The target was the bacterial small ribosomal subunit protein uS15, which binds 16S ribosomal RNA. The site lay across several of its helices and an adjoining loop, and the binder was a nanobody (VHH).

Target sequence: MSITAERKKELMGEFATAKGDTGSPEVQVAILSERIKNLTDHFKDHKKDNHSRRGLLALVSQRRSLLDYLKRKDDVRYQTLIEKLGLRR

Starting nanobody: QLQLVETGGGLVKPGGSLRLSCVVSGFTVEDNFMAWVRQAPGKELEWVSTILSGAGMIYYEDSVRGRFTISTDNAKNTLYLQMSSLKPEDTAVYYCARGAGILGDSLGDLGPWGQGTQVTVSS

Folding the sequences together gives this model.
């Protein structure tokens, strides 16, 4: 379950830390979160798709690593990102 | 004012080594995913490697794993690709870019890009 180019542009625009930001932890966590959501929804309908399951596990691990890094490096950025993503409600 | 400048390409014999450099201004390499991609003559762009050095996250395309090492010097804001055991099929223009092209993702999300540096592996 990939993410469309249009959706990636929306997320990059929303989460950019500066104009043209394609590589910050914030942008990448936002993209990962959307891909995780899409792939999780895929599992509701295709529970025996082992290829997609391995892909989901990799994405979750990458997001965790980025979030842990951001929290260690700059807790304010971390809290802002979590709030924008709705992960702390 | 974002700028990426690749250097270090050249002609090398099979089995040889080169180190590519990418000097970055306008953003911090330590806090951004950085990637090397390459384009062989007549071929499409191919992702090579990605790093987020602040998080210790490093990824390689299968054909270069064990031969290439991506790294950064964060004090100089510079990205490197150490290439060893070079093969003729590694001949390409090598670009550095901001963005992850996260593992099997589209290369269209990478940017900004440098102008590239030519690597030629030939007898």

The target's loop from Gly20 to Ser24 offered backbone groups for hydrogen bonding, while its helices presented both hydrophobic side chains, such as Leu66 and Tyr69, and basic ones, such as Lys8, Arg35 and Arg77. Numbering is sequential along each chain and follows no antibody scheme. Every structure and binding outcome here came from a computed prediction, not a measurement.

## Mutant 1: p.Asp109Trp

The CDR3 mutation p.Asp109Trp was expected to leave affinity about unchanged, so the starting design remained the running best. Aspartate had formed a salt bridge with target Lys8, whereas tryptophan lay against target Ile3, Lys8 and Ile31. Binder Met57 also lost contact with target Ser65. The new hydrophobic contact may have roughly repaid the lost charge pair.

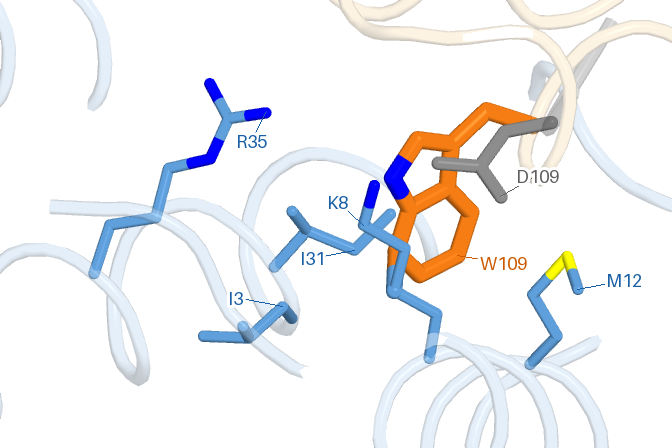
The p.Asp109Trp site, with the old side chain in gray, the new one in orange, and target Ile3, Lys8, Met12, Ile31 and Arg35 in blue. Here and below, any dashes link polar atoms that lie close in one sampled model; some don't hold up in repeat predictions, and the text doesn't count them.

## Mutant 2: p.Gly111Asp

Also in CDR3, p.Gly111Asp was expected to enhance affinity and was carried forward. Position 111 kept its backbone hydrogen bond to target Thr22, and binder Arg98 gained a hydrogen bond to the same threonine. The new carboxylate made no target contact itself, so it may have helped by steadying CDR3 or orienting Arg98.

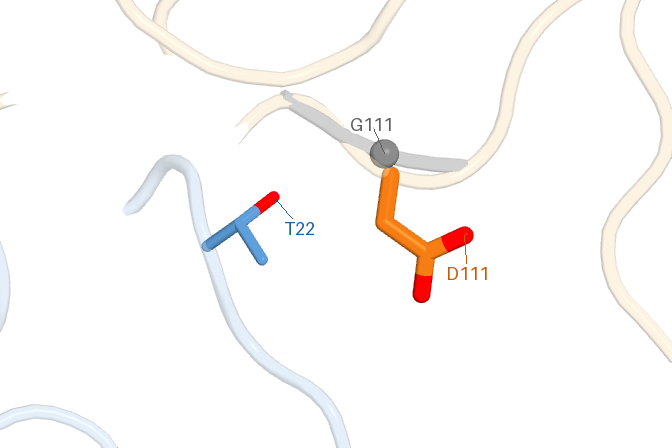
Binder mutation p.Gly111Asp beside target Thr22.

## Mutant 3: p.Ala100Lys

With p.Ala100Lys in CDR3, affinity was expected to be greatly reduced, and alanine stayed. Its methyl group had only grazed target Gln28, and the lysine mutant could not be placed reliably on the target. A long, charged side chain may not have fitted there.

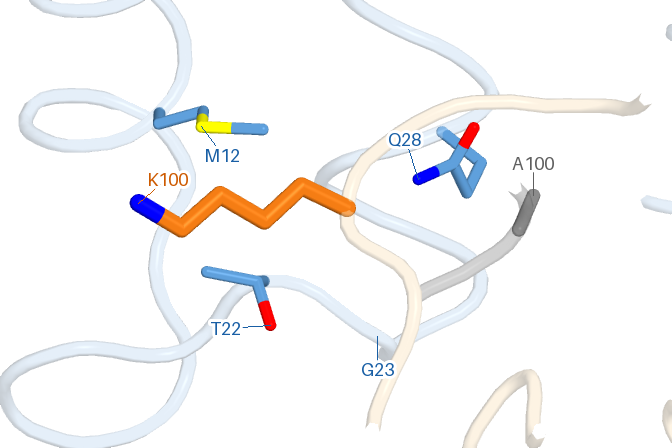
The p.Ala100Lys mutant laid onto the earlier design's pose, with target Met12, Thr22, Gly23 and Gln28.

## Mutant 4: p.Asp31Tyr

In CDR1, p.Asp31Tyr was expected to reduce affinity sharply and was dropped. In the running best, aspartate hydrogen-bonded to target Tyr69, touched target Lys73 and formed a salt bridge with target Arg77. No dependable binding geometry emerged for tyrosine, plausibly because a bulky neutral ring could not replace an acid next to these basic residues.

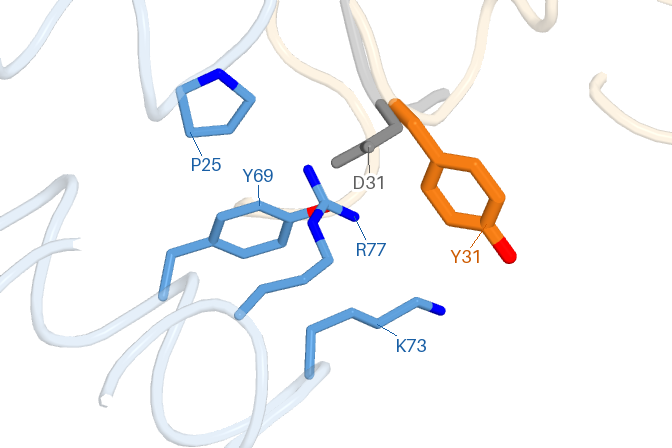
Binder mutation p.Asp31Tyr among target Pro25, Tyr69, Lys73 and Arg77.

## Mutant 5: p.Ala55Tyr

The CDR2 mutation p.Ala55Tyr was expected to reduce affinity greatly, leaving the running best as it was. Alanine had rested against target Tyr69, but the mutant's position on the target was uncertain. A second aromatic ring may have been too large for a space that suited a methyl group.

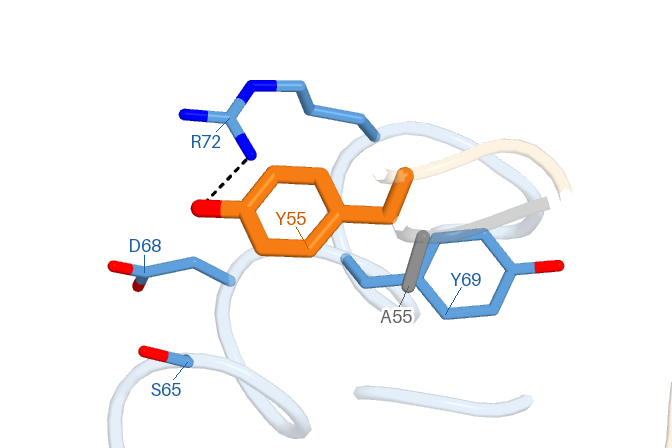
Binder mutation p.Ala55Tyr with target Ser65, Asp68, Tyr69 and Arg72.

## Mutant 6: p.Asp105Ser

Back in CDR3, p.Asp105Ser was expected to enhance affinity, and it joined p.Gly111Asp in the running best. Binder Asp105 had formed salt bridges with target Lys8 and Arg35 in the starting design, but by this stage it hydrogen-bonded to target Gln28 instead. Serine kept that bond, and the backbone of binder Leu103 gained one to the same glutamine. With the charge no longer paired, a small hydroxyl side chain may have let the loop settle better.

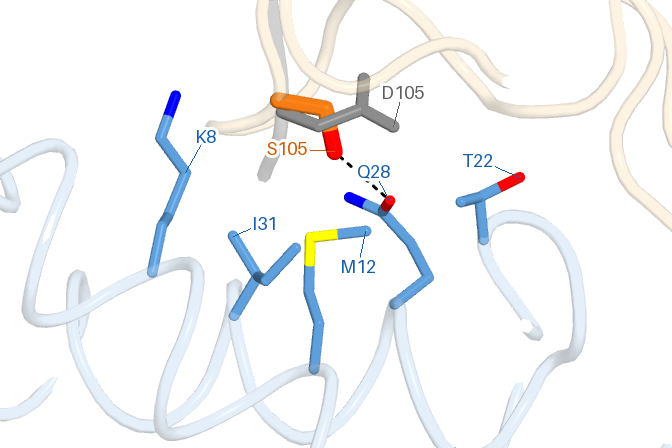
Binder mutation p.Asp105Ser near target Lys8, Met12, Thr22, Gln28 and Ile31.

## Mutant 7: p.Ser105Arg

At the same position, p.Ser105Arg was expected to reduce affinity severely, so serine was retained. Serine had hydrogen-bonded to target Gln28, while arginine yielded no trustworthy complex. Its length, or its positive charge near target Lys8 and Arg35, could have been responsible.

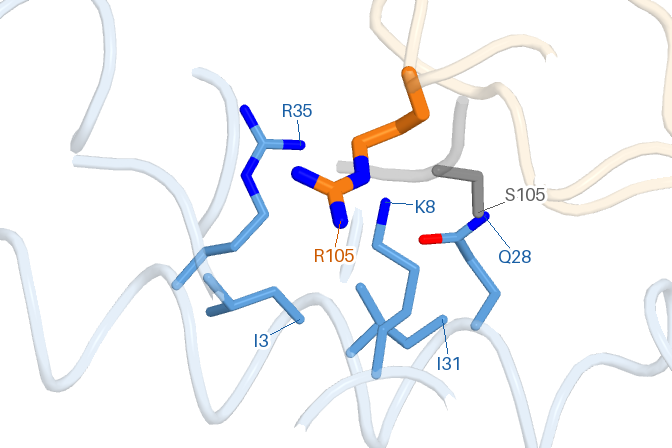
Binder mutation p.Ser105Arg with target Ile3, Lys8, Gln28, Ile31 and Arg35.

## Mutant 8: p.Phe33Thr

Affinity was expected to be much reduced by p.Phe33Thr in CDR1, which was discarded. Phenylalanine had made a backbone-to-backbone hydrogen bond with target Gly23 and nestled against target Gly23, Gln28 and Leu66. The mutant had no well-defined placement. A short, branched side chain probably could not span the target's loop and helices as the ring had.

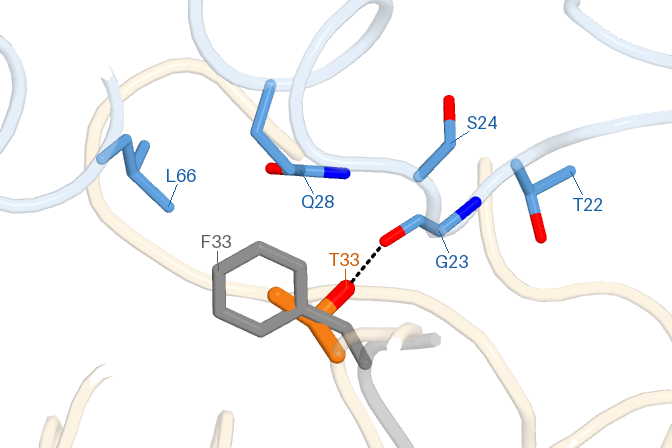
Binder mutation p.Phe33Thr among target Thr22, Gly23, Ser24, Gln28 and Leu66.

## Mutant 9: p.Tyr59Lys

In CDR2, p.Tyr59Lys was expected to reduce affinity greatly and was not kept. Tyrosine had only brushed target Gln62, and the mutant's binding arrangement was unresolved. So faint a contact did not explain the result, although added positive charge may have been unfavorable against a site rich in basic residues.

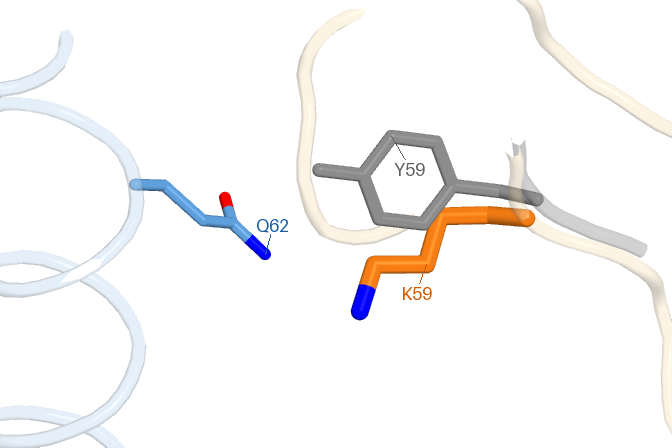
Binder mutation p.Tyr59Lys beside target Gln62.

## Mutant 10: p.Asp31His

The CDR1 mutation p.Asp31His was expected to reduce affinity sharply, and aspartate stayed. Histidine preserved the hydrogen bond to target Tyr69 and the contact with target Lys73, and even added a hydrogen bond to that lysine. The salt bridge to target Arg77 was gone, however, suggesting that hydrogen bonding could not stand in for negative charge here.

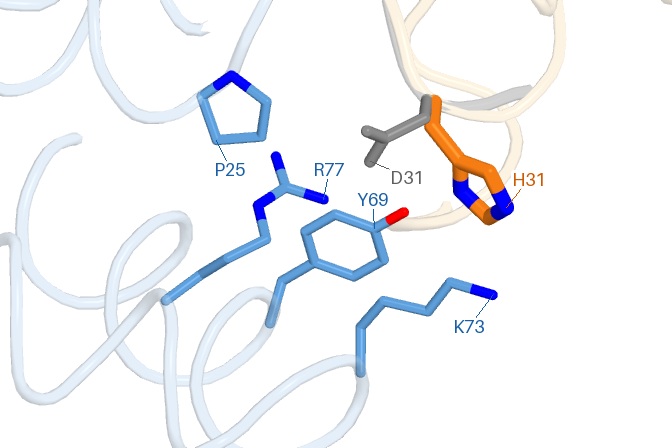
Binder mutation p.Asp31His with target Pro25, Tyr69, Lys73 and Arg77.

## Mutant 11: p.Gly54Ala

Adding a methyl group to CDR2 through p.Gly54Ala was expected to reduce affinity greatly, so glycine was retained. It had made only glancing contact with target Tyr69, and the mutant could not be positioned with any certainty. The loop may have needed a backbone conformation that glycine adopts easily, or lacked room for a side chain.

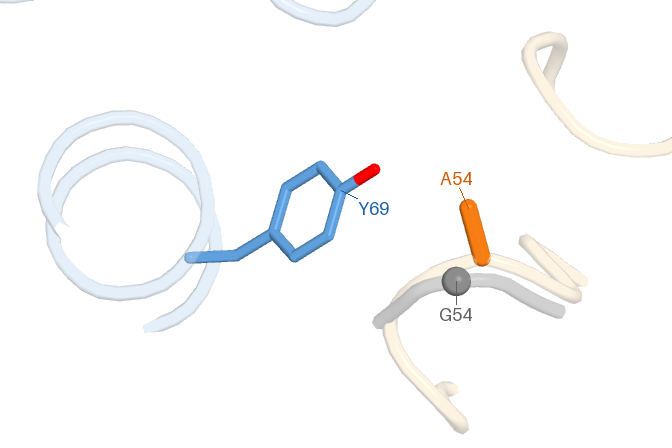
Binder mutation p.Gly54Ala next to target Tyr69.

## Mutant 12: p.Leu103Tyr

In CDR3, p.Leu103Tyr was expected to reduce affinity and was set aside. Tyrosine kept leucine's contact with target Gln62 and also reached target Leu32, while the backbone of binder Gly104 gained a hydrogen bond to target Lys8. Position 103, however, lost its backbone hydrogen bond to target Gln28. The larger ring may have shifted the loop at a cost that the new contacts did not cover.

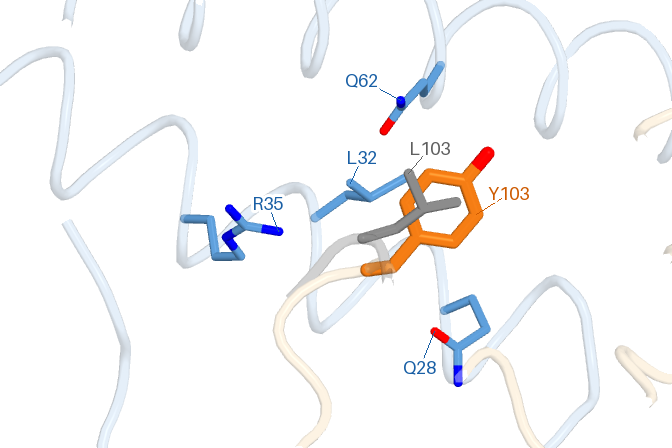
Binder mutation p.Leu103Tyr among target Gln28, Leu32, Arg35 and Gln62.

## Mutant 13: p.Leu52Phe

The CDR2 mutation p.Leu52Phe was expected to enhance affinity, making p.Leu52Phe/p.Asp105Ser/p.Gly111Asp the running best. Leucine had scarcely reached target Pro25 and Leu66, whereas phenylalanine sat against both and against target Tyr69, probably filling this hydrophobic patch more completely.

Other contacts shifted too. Binder Asp31 leaned on target Tyr69 instead of Lys73, and binder Met57 took over from binder Leu103 against target Gln62. The Leu103 backbone hydrogen bond moved from target Gln28 to target Arg35.

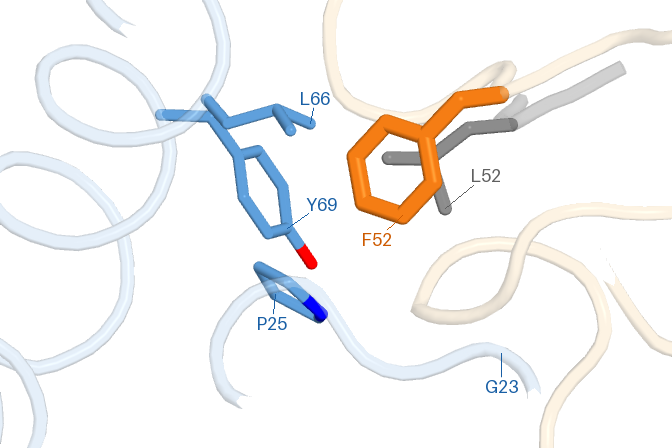
Binder mutation p.Leu52Phe with target Gly23, Pro25, Leu66 and Tyr69.

## Mutant 14: p.Tyr59Asp

Little change in affinity was expected from p.Tyr59Asp in CDR2, and it was not adopted. Tyrosine's faint contact with target Gln62 disappeared, and aspartate found no lasting partner. The ring thus seemed dispensable, which pointed to lysine itself, perhaps its charge, as the earlier problem at this position.

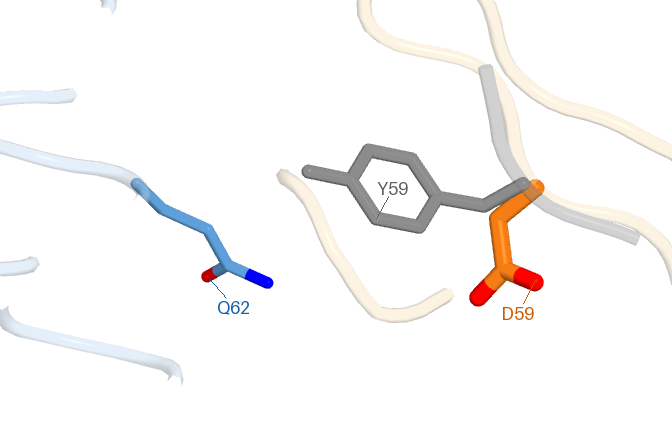
Binder mutation p.Tyr59Asp near target Gln62.

## Mutant 15: p.Glu30Trp

With p.Glu30Trp in CDR1, affinity was expected to hold roughly steady, and the running best stood. Glutamate had skimmed target Tyr69 and Lys73, and tryptophan skimmed only the tyrosine. Binder Leu103 regained its backbone hydrogen bond to target Gln28, while binder Met57 lost contact with target Ser65. Position 30 appeared peripheral enough to tolerate a very different side chain.

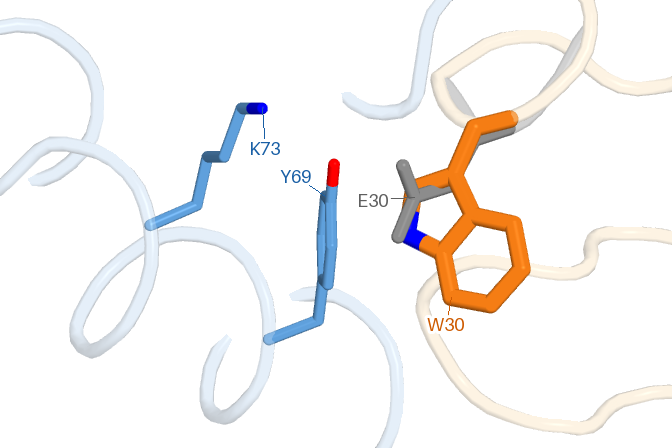
Binder mutation p.Glu30Trp beside target Tyr69 and Lys73.

## Mutant 16: p.Phe33Val

The CDR1 mutation p.Phe33Val was expected to reduce affinity severely and was dropped. Valine held the backbone hydrogen bond to target Gly23 and still touched target Gln28, but lacked the ring's close fit against target Gly23 and Leu66. Binder Arg98 lost its backbone hydrogen bond to target Thr22, although binder Leu103 gained contact with target Gln62. Hydrophobic character without the ring's reach seemed insufficient.

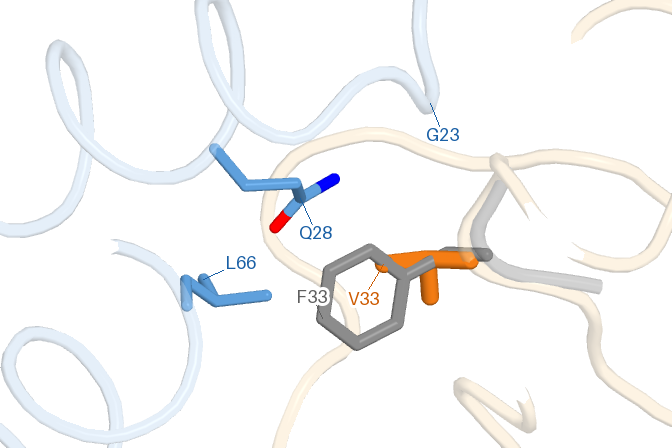
Binder mutation p.Phe33Val with target Gly23, Gln28 and Leu66.

## Mutant 17: p.Thr28Ser

Removing a methyl group from CDR1 through p.Thr28Ser was expected to enhance affinity, and this mutant became the running best. Neither threonine nor serine made persistent contact with the target. In CDR3, binder Ser105 and the backbone of binder Leu103 both regained hydrogen bonds to target Gln28. Any effect was presumably indirect, and the contacts did not reveal how it arose.

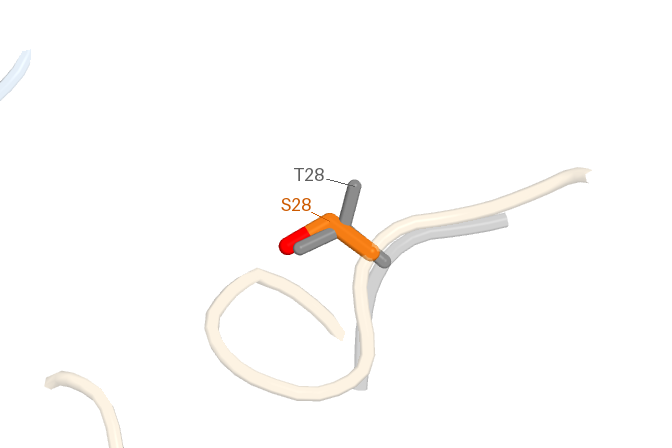
Binder mutation p.Thr28Ser, with no target residue close enough to be drawn.

## Mutant 18: p.Phe33Ala

Affinity was expected to be greatly reduced by p.Phe33Ala in CDR1, so phenylalanine stayed. Alanine retained only the backbone hydrogen bond to target Gly23. Binder Ala55 came against target Leu66 and Tyr69, but binder Leu103 and Ser105 lost their hydrogen bonds to target Gln28. Besides covering target surface, the ring may have helped hold that glutamine in place for CDR3.

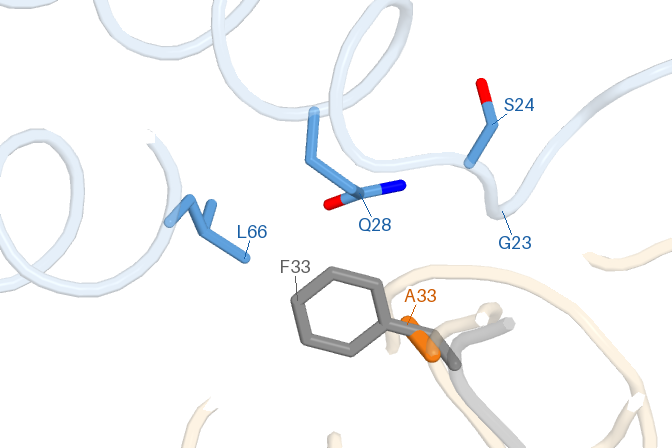
Binder mutation p.Phe33Ala among target Gly23, Ser24, Gln28 and Leu66.

## Mutant 19: p.Asp31Phe

In CDR1, p.Asp31Phe was expected to reduce affinity sharply and was not carried forward. Phenylalanine lay against target Tyr69 and Lys73, but gave up aspartate's hydrogen bond to that tyrosine and its salt bridge with target Arg77. Binder Leu103 also lost its backbone hydrogen bond to target Arg35. As with tyrosine and histidine, a ring seemed a poor substitute for the carboxylate.

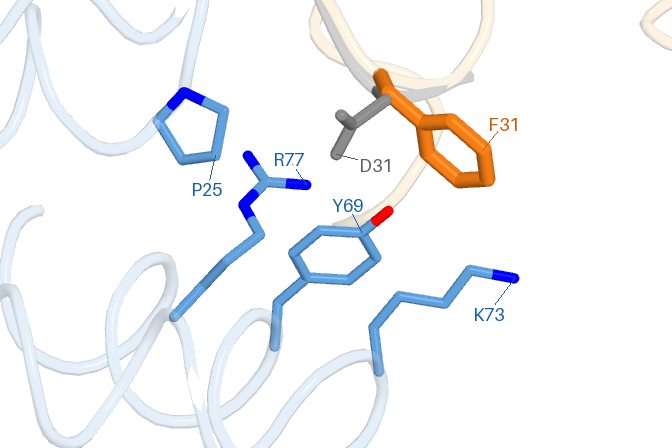
Binder mutation p.Asp31Phe with target Pro25, Tyr69, Lys73 and Arg77.

## The overall best

The best design was p.Thr28Ser/p.Leu52Phe/p.Asp105Ser/p.Gly111Asp. Together these mutations were expected to enhance affinity greatly over the starting nanobody, and the interface was predicted with confidence.

Final sequence: QLQLVETGGGLVKPGGSLRLSCVVSGFSVEDNFMAWVRQAPGKELEWVSTIFSGAGMIYYEDSVRGRFTISTDNAKNTLYLQMSSLKPEDTAVYYCARGAGILGSSLGDLDPWGQGTQVTVSS

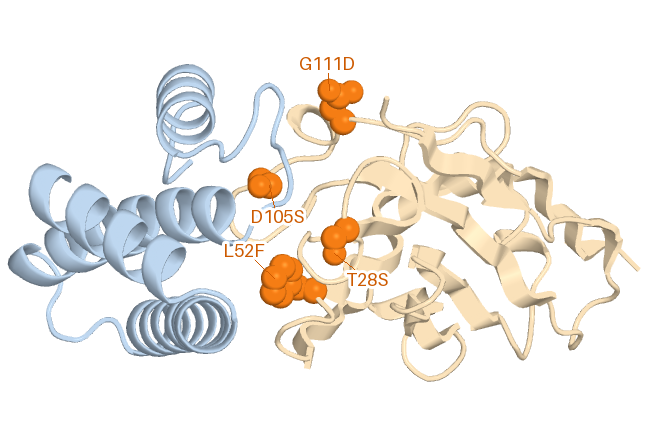
The whole final complex, with the target in pale blue, the binder in pale orange and the side chains that differ from the start as orange spheres.

## What the predictions favored

The predictions favored aromatic rings around target Leu66. Binder Phe33 linked that residue to target Gly23 and Gln28, and threonine, valine and alanine all fared far worse there. Binder Phe52 covered target Pro25, Leu66 and Tyr69 better than leucine had, with binder Met57 also resting on Leu66. Beside this patch, binder position 31 called for an acid to pair with target Arg77, a role that none of the rings tried could fill.

The favored CDR3 interface was largely polar. Binder Arg98 and Asp111 held target Thr22, while a small, neutral Ser105 and the Leu103 backbone bonded to target Gln28. Binder Ser106 and Asp109 engaged target Lys8, though tryptophan served about as well at 109. Away from the contacts, serine was preferred to threonine at binder position 28.

The predictions disfavored the larger side chains tried at binder Gly54, Ala55, Ala100 and Leu103, and the positive charges tried at binder positions 59, 100 and 105. Added aromatic bulk improved predicted affinity only at position 52, where a hydrophobic side chain had been falling just short of a hydrophobic patch on the target.